Mutational analysis of a minibinder against a YlxR domain

The binding site on the YlxR domain-containing protein from an Actinomycetes bacterium mixes positively charged side chains with aromatic rings and exposed backbone. A binder must fit this uneven surface while compensating for the water it strips from polar groups.

Target sequence: MPIPIRSCIACRKRENYSELLRVVRVGNQVLPDEDHRKFGRGAWLHRNCFDLAKERRSFQRAFRTDESLSMEPLEKFLNN

Starting 73-residue minibinder: SIEEYEEYYQRARRDKRFRRKFMRVVRRIYRRLGEESPLPSEKEFAEAPEGVDPLPLSLSNYFGEEDYRELEQ

Modelled complex:
């Protein structure tokens, strides 16, 4: 049985899911989901692709929203 | 197992009839957990791009033998 393969929303490369961070939109915030337990629409991202994802508007595309999204929780997690 | 879950997840992405059964099982699991988050529609589930999961991967932890048995029939 295959292990899950997912793509990074920023660079689009396919990886073993364990190489990526899942993130979830809650309200207008993007939250990290390190243990994969948060329900709702998730997106997958290399930890080092955060700036690229912002540059390419990957979060807005992934979550299908024109609304302003706050990356502050995710950014704090990645800089911790 | 996460690999067993993934096989059914991907099959549900490909096969409309199986998708309905898969989502019925997921809905039952949400009820079992008391989870109130909205489920994705079948269309949303089917059309999610590869970098996006409409369902948490940890759902693999909540599928029991009876759930997998239902999917196999």
């Amino acid at each position: 049985m295959p292990i899950p393969i997912r793509s990074c929303i920023a660079c689009r490369k396919r990886e073993n899911y364990s190489e990526l961070l899942r993130v979830v939109r809650v309200g207008n915030q993007v939250l990290p989901d390190e243990d994969h337990r948060k329900f709702g629409r998730g997106a997958w991202l290399h930890r080092n692709c955060f700036d690229l994802a912002k540059e390419r508007r990957s979060f807005q595309r992934a979550f299908r929203t024109d609304e302003s999204l706050s990356m502050e929780p995710l950014e704090k997690f990645l800089n911790n | 197992s996460i690999e067993e879950y993934e096989e059914y997840y991907q099959r549900a992405r490909r096969d409309k009839r199986f998708r309905r059964k898969f989502m019925r099982v997921v809905r039952r699991i949400y009820r079992r957990l008391g989870e109130e988050s909205p489920l994705p529609s079948e269309k949303e589930f089917a059309e999610a791009p590869e970098g996006v999961d409409p369902l948490p991967l940890s759902l693999s932890n909540y599928f029991g033998e009876e759930d997998y048995r239902e999917l196999e029939q």

Every structure and outcome here reflects how a predictive model sees the interface, and none comes from an experiment. Each step is compared with the parent sequence, the best design so far, which is replaced only when bettered. Mutated positions belong to the binder, and three-letter names refer to the target unless marked otherwise.

Step 1 changes glutamate 4 to lysine and glutamate 50 to aspartate. The former, in the first helix, rests against Met1, while the latter, in a loop, hydrogen-bonds to Ser7. The pair is predicted to improve binding and enters the parent sequence. The lysine finds no lasting partner, but the aspartate keeps the Ser7 bond and adds a salt bridge and a backbone hydrogen bond with Arg12. The shorter acid may suit this spot, although neither mutation is tested alone.

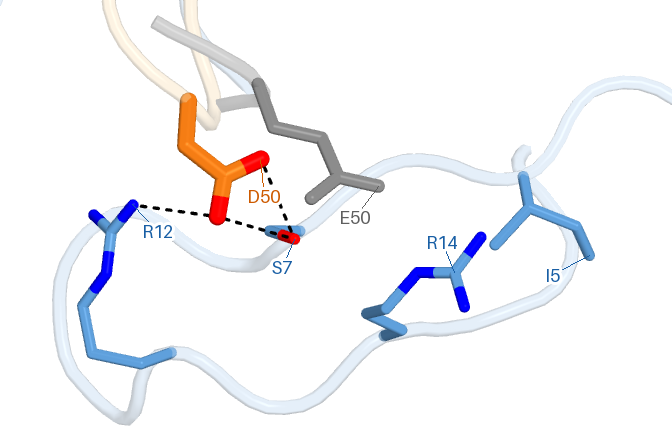
Glutamate 50 to aspartate near Ser7, Arg12 and Arg14, with the old side chain gray, the new one orange and target residues blue. In every panel, a dashed line is a polar contact in that particular model; a bond that most other predictions lack is treated as absent in the text.

Step 2 makes two loop mutations, aspartate 53 to glutamate and proline 56 to alanine. The aspartate pairs with Arg6 and hydrogen-bonds to Gly42 and Trp44, and the proline touches Phe39. The predicted effect is negative. These interactions survive, so the contacts explain little; a longer acid or a looser backbone may be responsible.

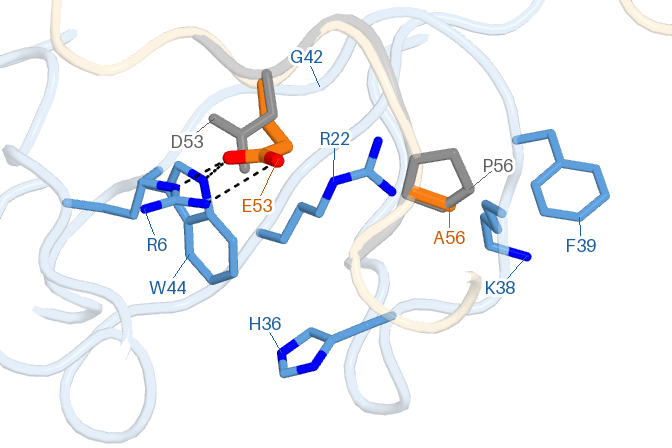
Aspartate 53 to glutamate and proline 56 to alanine, with Arg6, Phe39 and Trp44.

Step 3 returns aspartate 50 to glutamate and changes leucine 57 to lysine. The aspartate engages Ser7 and Arg12, while the leucine, in the fourth helix, lies against Tyr17, His36 and Trp44. This variant is far less likely to bind, by the model. The glutamate trades Arg12 for Arg14, and the lysine brings positive charge among the rings and close to Arg6, where repulsion is plausible.

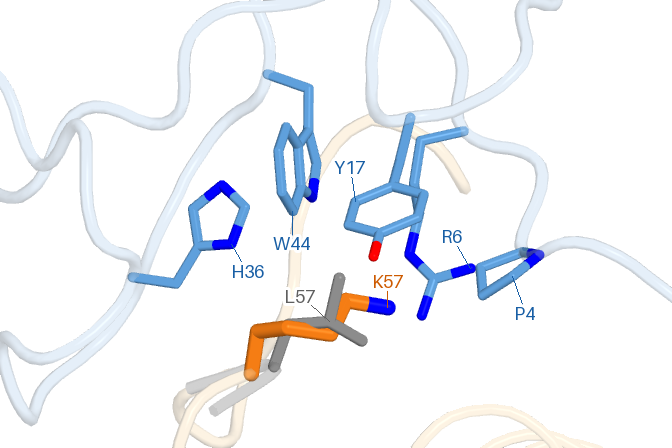
Leucine 57 to lysine among Arg6, Tyr17, His36 and Trp44.

Step 4 combines tyrosine 30 to methionine, in the second helix against Phe39, with glycine 51 to isoleucine, where the loop backbone bonds to that of Trp44. Binding is predicted to weaken. Methionine still meets Phe39, and isoleucine reaches Ile9, Arg12 and Ala62, but the Trp44 bond and the polar contacts of binder Asp50 disappear. The added bulk probably displaces the loop.

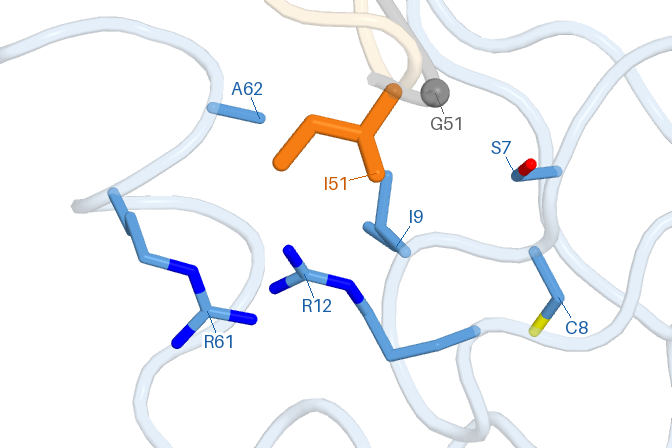
Glycine 51 to isoleucine beside Ile9, Arg12 and Ala62.

Step 5 changes glutamate 3 to leucine, in the first helix against Pro2, and alanine 48 to asparagine, at a loop position without a stable partner. Together they are predicted to impair binding. Leucine shifts to Met1 and asparagine hydrogen-bonds to Arg41, while binder Asp50 loses its Ser7 bond, which may offset those gains.

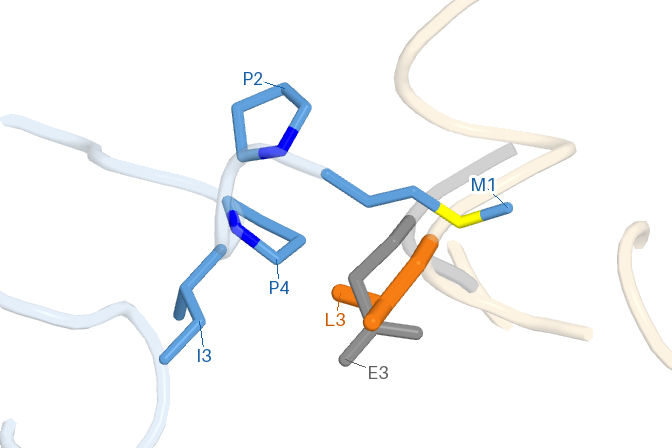
Glutamate 3 to leucine alongside Met1 through Pro4.

In step 6, alanine 46 to glutamate alters a third-helix position with no persistent contact, and proline 54 to glutamate replaces a loop residue that grazes Gly40 and Arg41. Predicted binding is essentially unchanged. Position 46 stays unengaged, while position 54 forms a salt bridge with Arg41 that perhaps only repays the cost of dehydrating the charges.

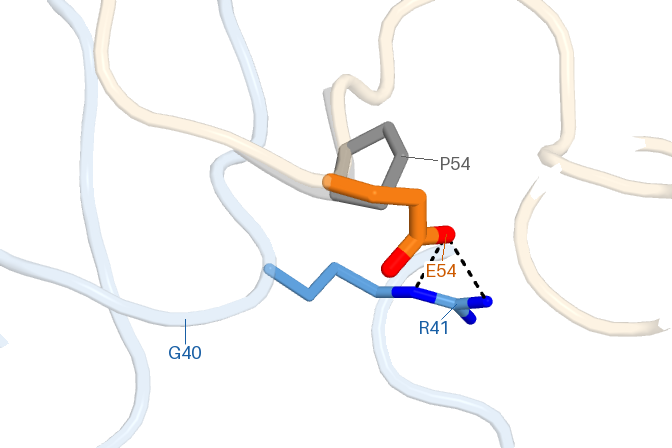
Proline 54 to glutamate next to Gly40 and Arg41.

Step 7 pairs glutamate 3 to leucine with proline 54 to methionine, replacing residues that touch Pro2 and skim Gly40 and Arg41, respectively. The design is more likely to bind, by the model, and becomes the parent sequence. Leucine covers Met1 and Ile3, methionine lies along Arg41, and binder Asp53 gains a salt bridge with Arg22. Added nonpolar contact is a likely reason, though step 5 shows that this leucine does not guarantee a gain.

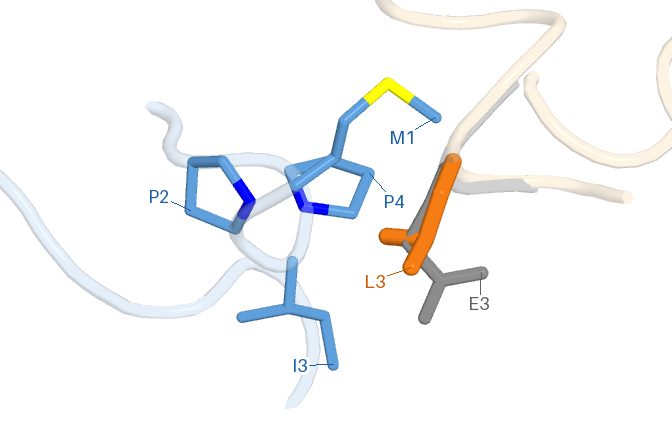
Glutamate 3 to leucine with Met1, Pro2 and Ile3.

Step 8 changes glutamate 35 to methionine and proline 38 to tyrosine. Both sit in a loop, the glutamate against Phe39 and the proline without a regular partner. The predicted effect is positive, and both mutations are carried forward. Each new side chain meets Phe39, joining binder Tyr30, and together they probably shield its ring from water more fully.

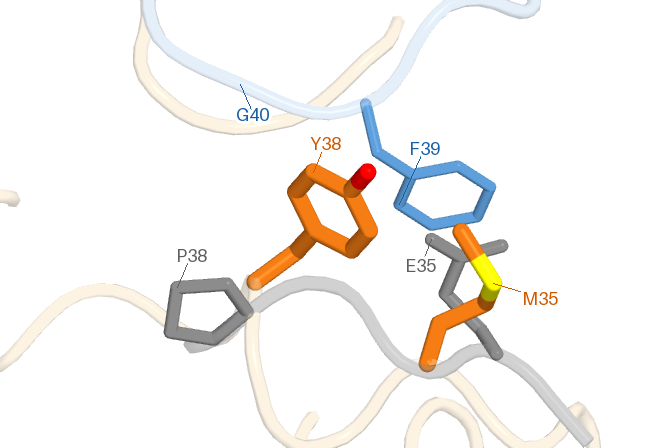
Glutamate 35 to methionine and proline 38 to tyrosine near Phe39 and Gly40.

Step 9 introduces valine 52 to alanine and leucine 57 to lysine. The loop valine contacts Arg41 and Ala62, and the leucine now touches Pro4, Tyr17 and His36. The mutations are predicted to weaken binding greatly. Alanine loses Arg41, and although lysine keeps the same neighbors, binder Ile2 comes away from Pro4 and Tyr17. As in step 3, charge seems ill suited to this patch, but the smaller alanine may also contribute.

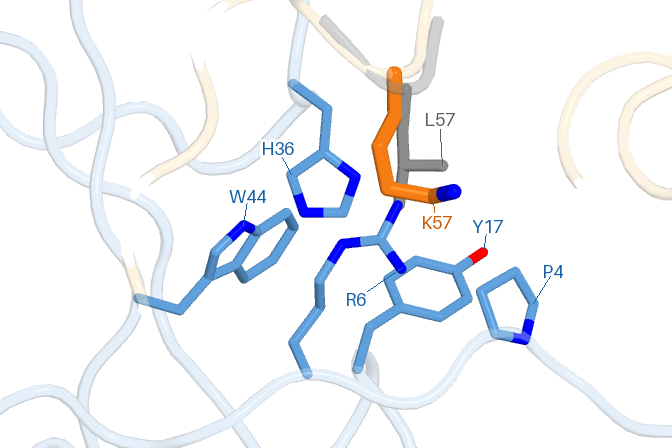
Leucine 57 to lysine near Pro4, Tyr17 and His36.

Step 10 changes tyrosine 9 to phenylalanine in the first helix and leucine 55 to valine in the loop. The old residues only brush Arg6 and Arg22, respectively. The predicted effect is neutral. Both replacements remain just as peripheral, which probably explains the tolerance.

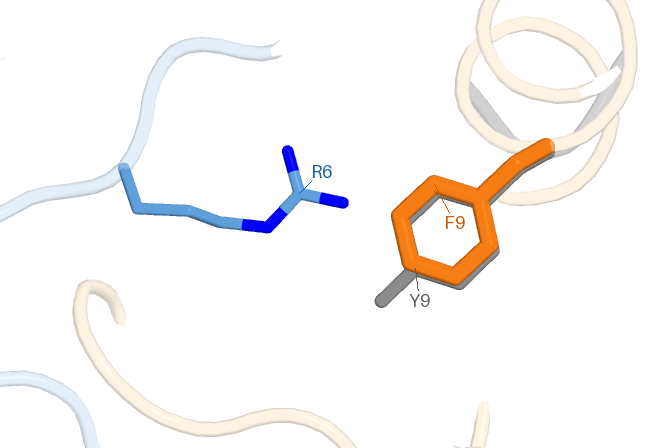
Tyrosine 9 to phenylalanine beside Arg6.

Step 11 combines lysine 4 to alanine with aspartate 53 to tyrosine. The lysine has no settled contact, whereas the aspartate bridges Arg6 and Arg22 and bonds to Gody42 and Trp44. By the model, the variant is much less likely to bind. It cannot be placed reliably on the target, so its contacts are unknown; replacing a small acid between arginines with a neutral ring is the likelier cause.

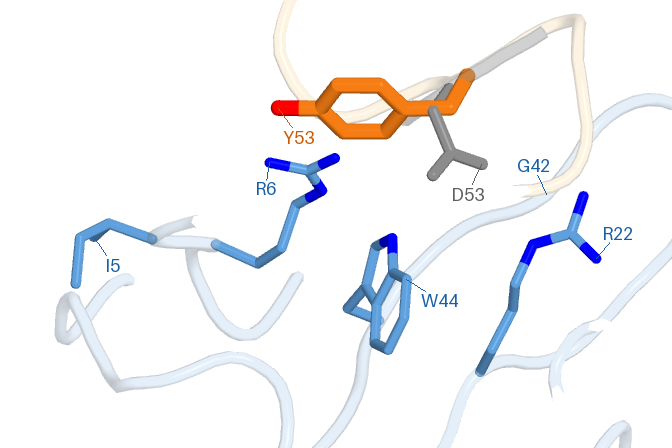
Aspartate 53 to tyrosine with Arg6, Arg22, Gly42 and Trp44.

Step 12 changes isoleucine 2 to serine, in the first helix against Pro4 and Tyr17, and aspartate 53 to lysine, at the same arginine pair. Binding is predicted to be severely impaired. Again no dependable arrangement emerges. Lysine would presumably repel the arginines, and serine would give up nonpolar contact.

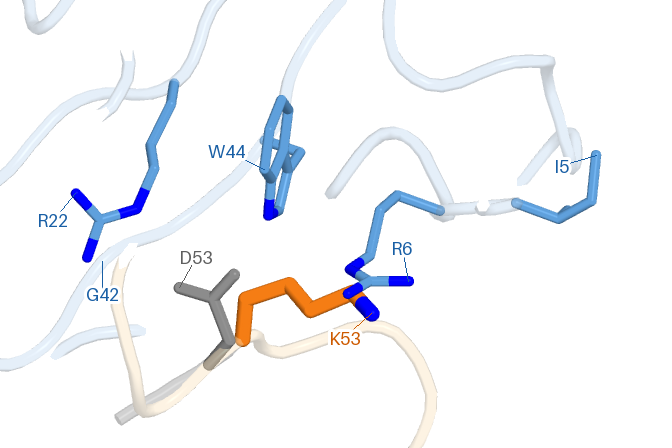
Aspartate 53 to lysine, overlaid on the parent's pose, near Arg6, Arg22 and Trp44.

Step 13 tests isoleucine 2 to leucine, at the contact with Pro4 and Tyr17, and valine 52 to histidine, at the contact with Arg41 and Ala62. The predicted effect is strongly negative. Leucine preserves both partners, but histidine keeps only Ala62, and binder Asp50 loses its bonds to Ser7 and Arg12. The larger, more polar ring may push the loop out of place.

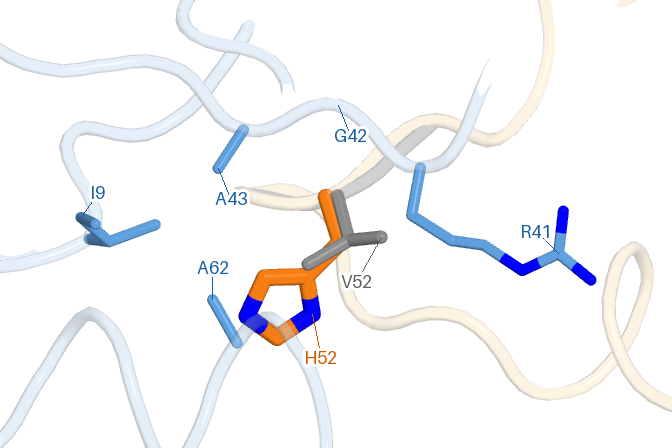
Valine 52 to histidine among Ile9, Arg41 and Ala62.

Step 14 changes leucine 3 to tyrosine and aspartate 50 to histidine. The leucine touches Met1 and Ile3, and the aspartate holds Ser7 and Arg12. This design is less likely to bind, by the model. Tyrosine adds Pro2, while histidine retains Ser7 but releases Arg12, suggesting that the extra packing cannot replace the lost charge pair.

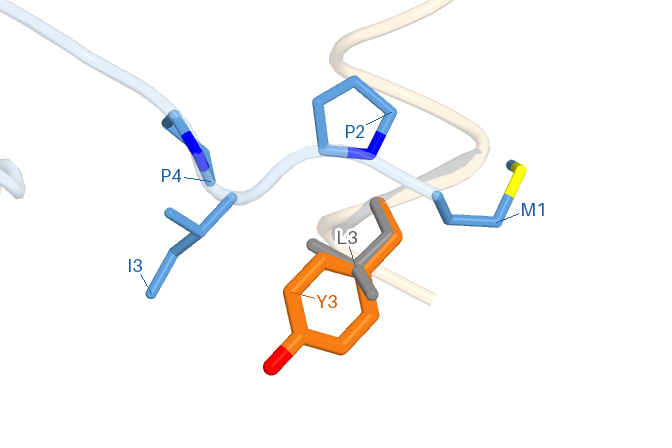
Leucine 3 to tyrosine alongside Met1, Pro2 and Ile3.

Step 15 joins leucine 3 to isoleucine, at Met1 and Ile3, with aspartate 53 to glutamine, at Arg6 and Arg22. The combination is predicted to weaken binding sharply. Isoleucine touches only Pro2. Glutamine hydrogen-bonds with both arginines, Gly42 and Trp44 but forms no salt bridges, which suggests that the charge itself matters.

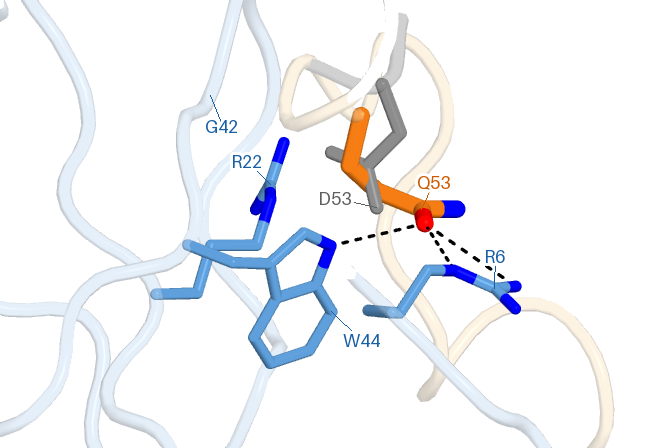
Aspartate 53 to glutamine near Arg6, Arg22, Gly42 and Trp44.

Step 16 changes methionine 35 to arginine, against Phe39, and glycine 51 to aspartate, at the backbone bond with Trp44. These mutations are predicted to impair binding. Both contacts persist, and the new aspartate pairs with Arg12, but binder Asp50 loses Ser7 and Arg12. As in step 4, a side chain at position 51 appears to dislodge its neighbor, and arginine may also suit Phe39 less well.

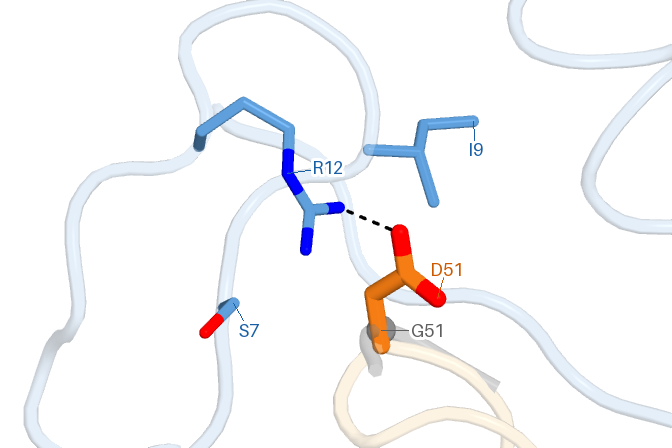
Glycine 51 to aspartate beside Ser7, Ile9 and Arg12.

The best design is the product of step 8, which also carries the mutations of steps 1 and 7. It is far more likely to bind than the starting design, by the model, and its interface is predicted with confidence.

Final sequence: SILKYEEYYQRARRDKRFRRKFMRVVRRIYRRLGMESYLPSEKEFAEAPDGVDMLPLSLSNYFGEEDYRELEQ

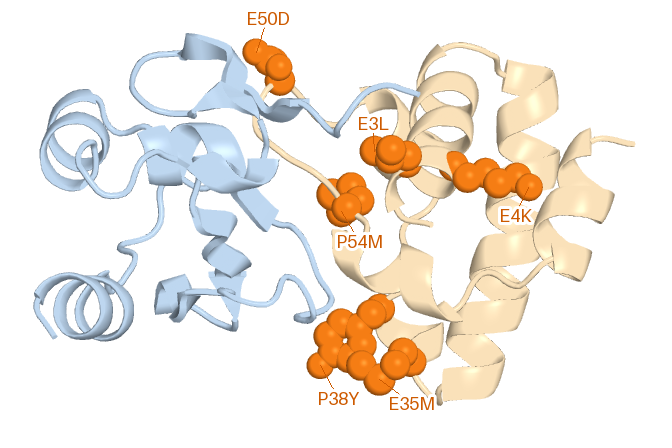
The final complex, with the target pale blue, the binder pale orange and side chains that differ from the start as orange spheres.

The predictions favor a binder loop that offers short acids to the target's arginines, with aspartate at position 50 for Ser7 and Arg12 and at 53 for Arg6 and Arg22. Between them, they favor glycine at 51, bonded to the Trp44 backbone, and a compact valine at 52. Largely nonpolar side chains complete the interface: positions 2 and 57 against Pro4 and Tyr17, 3 against Met1 and Ile3, 54 along Arg41, and 30, 35 and 38 around Phe39. Binder Glu6 and Ser58 add polar links to Arg6 and His36 but remain untested.

Because mutations come in pairs, these preferences are inferences. The predictions argue against removing or reversing the charge at position 53, lengthening either loop acid, adding a side chain at 51, shrinking or enlarging 52, and placing lysine at 57.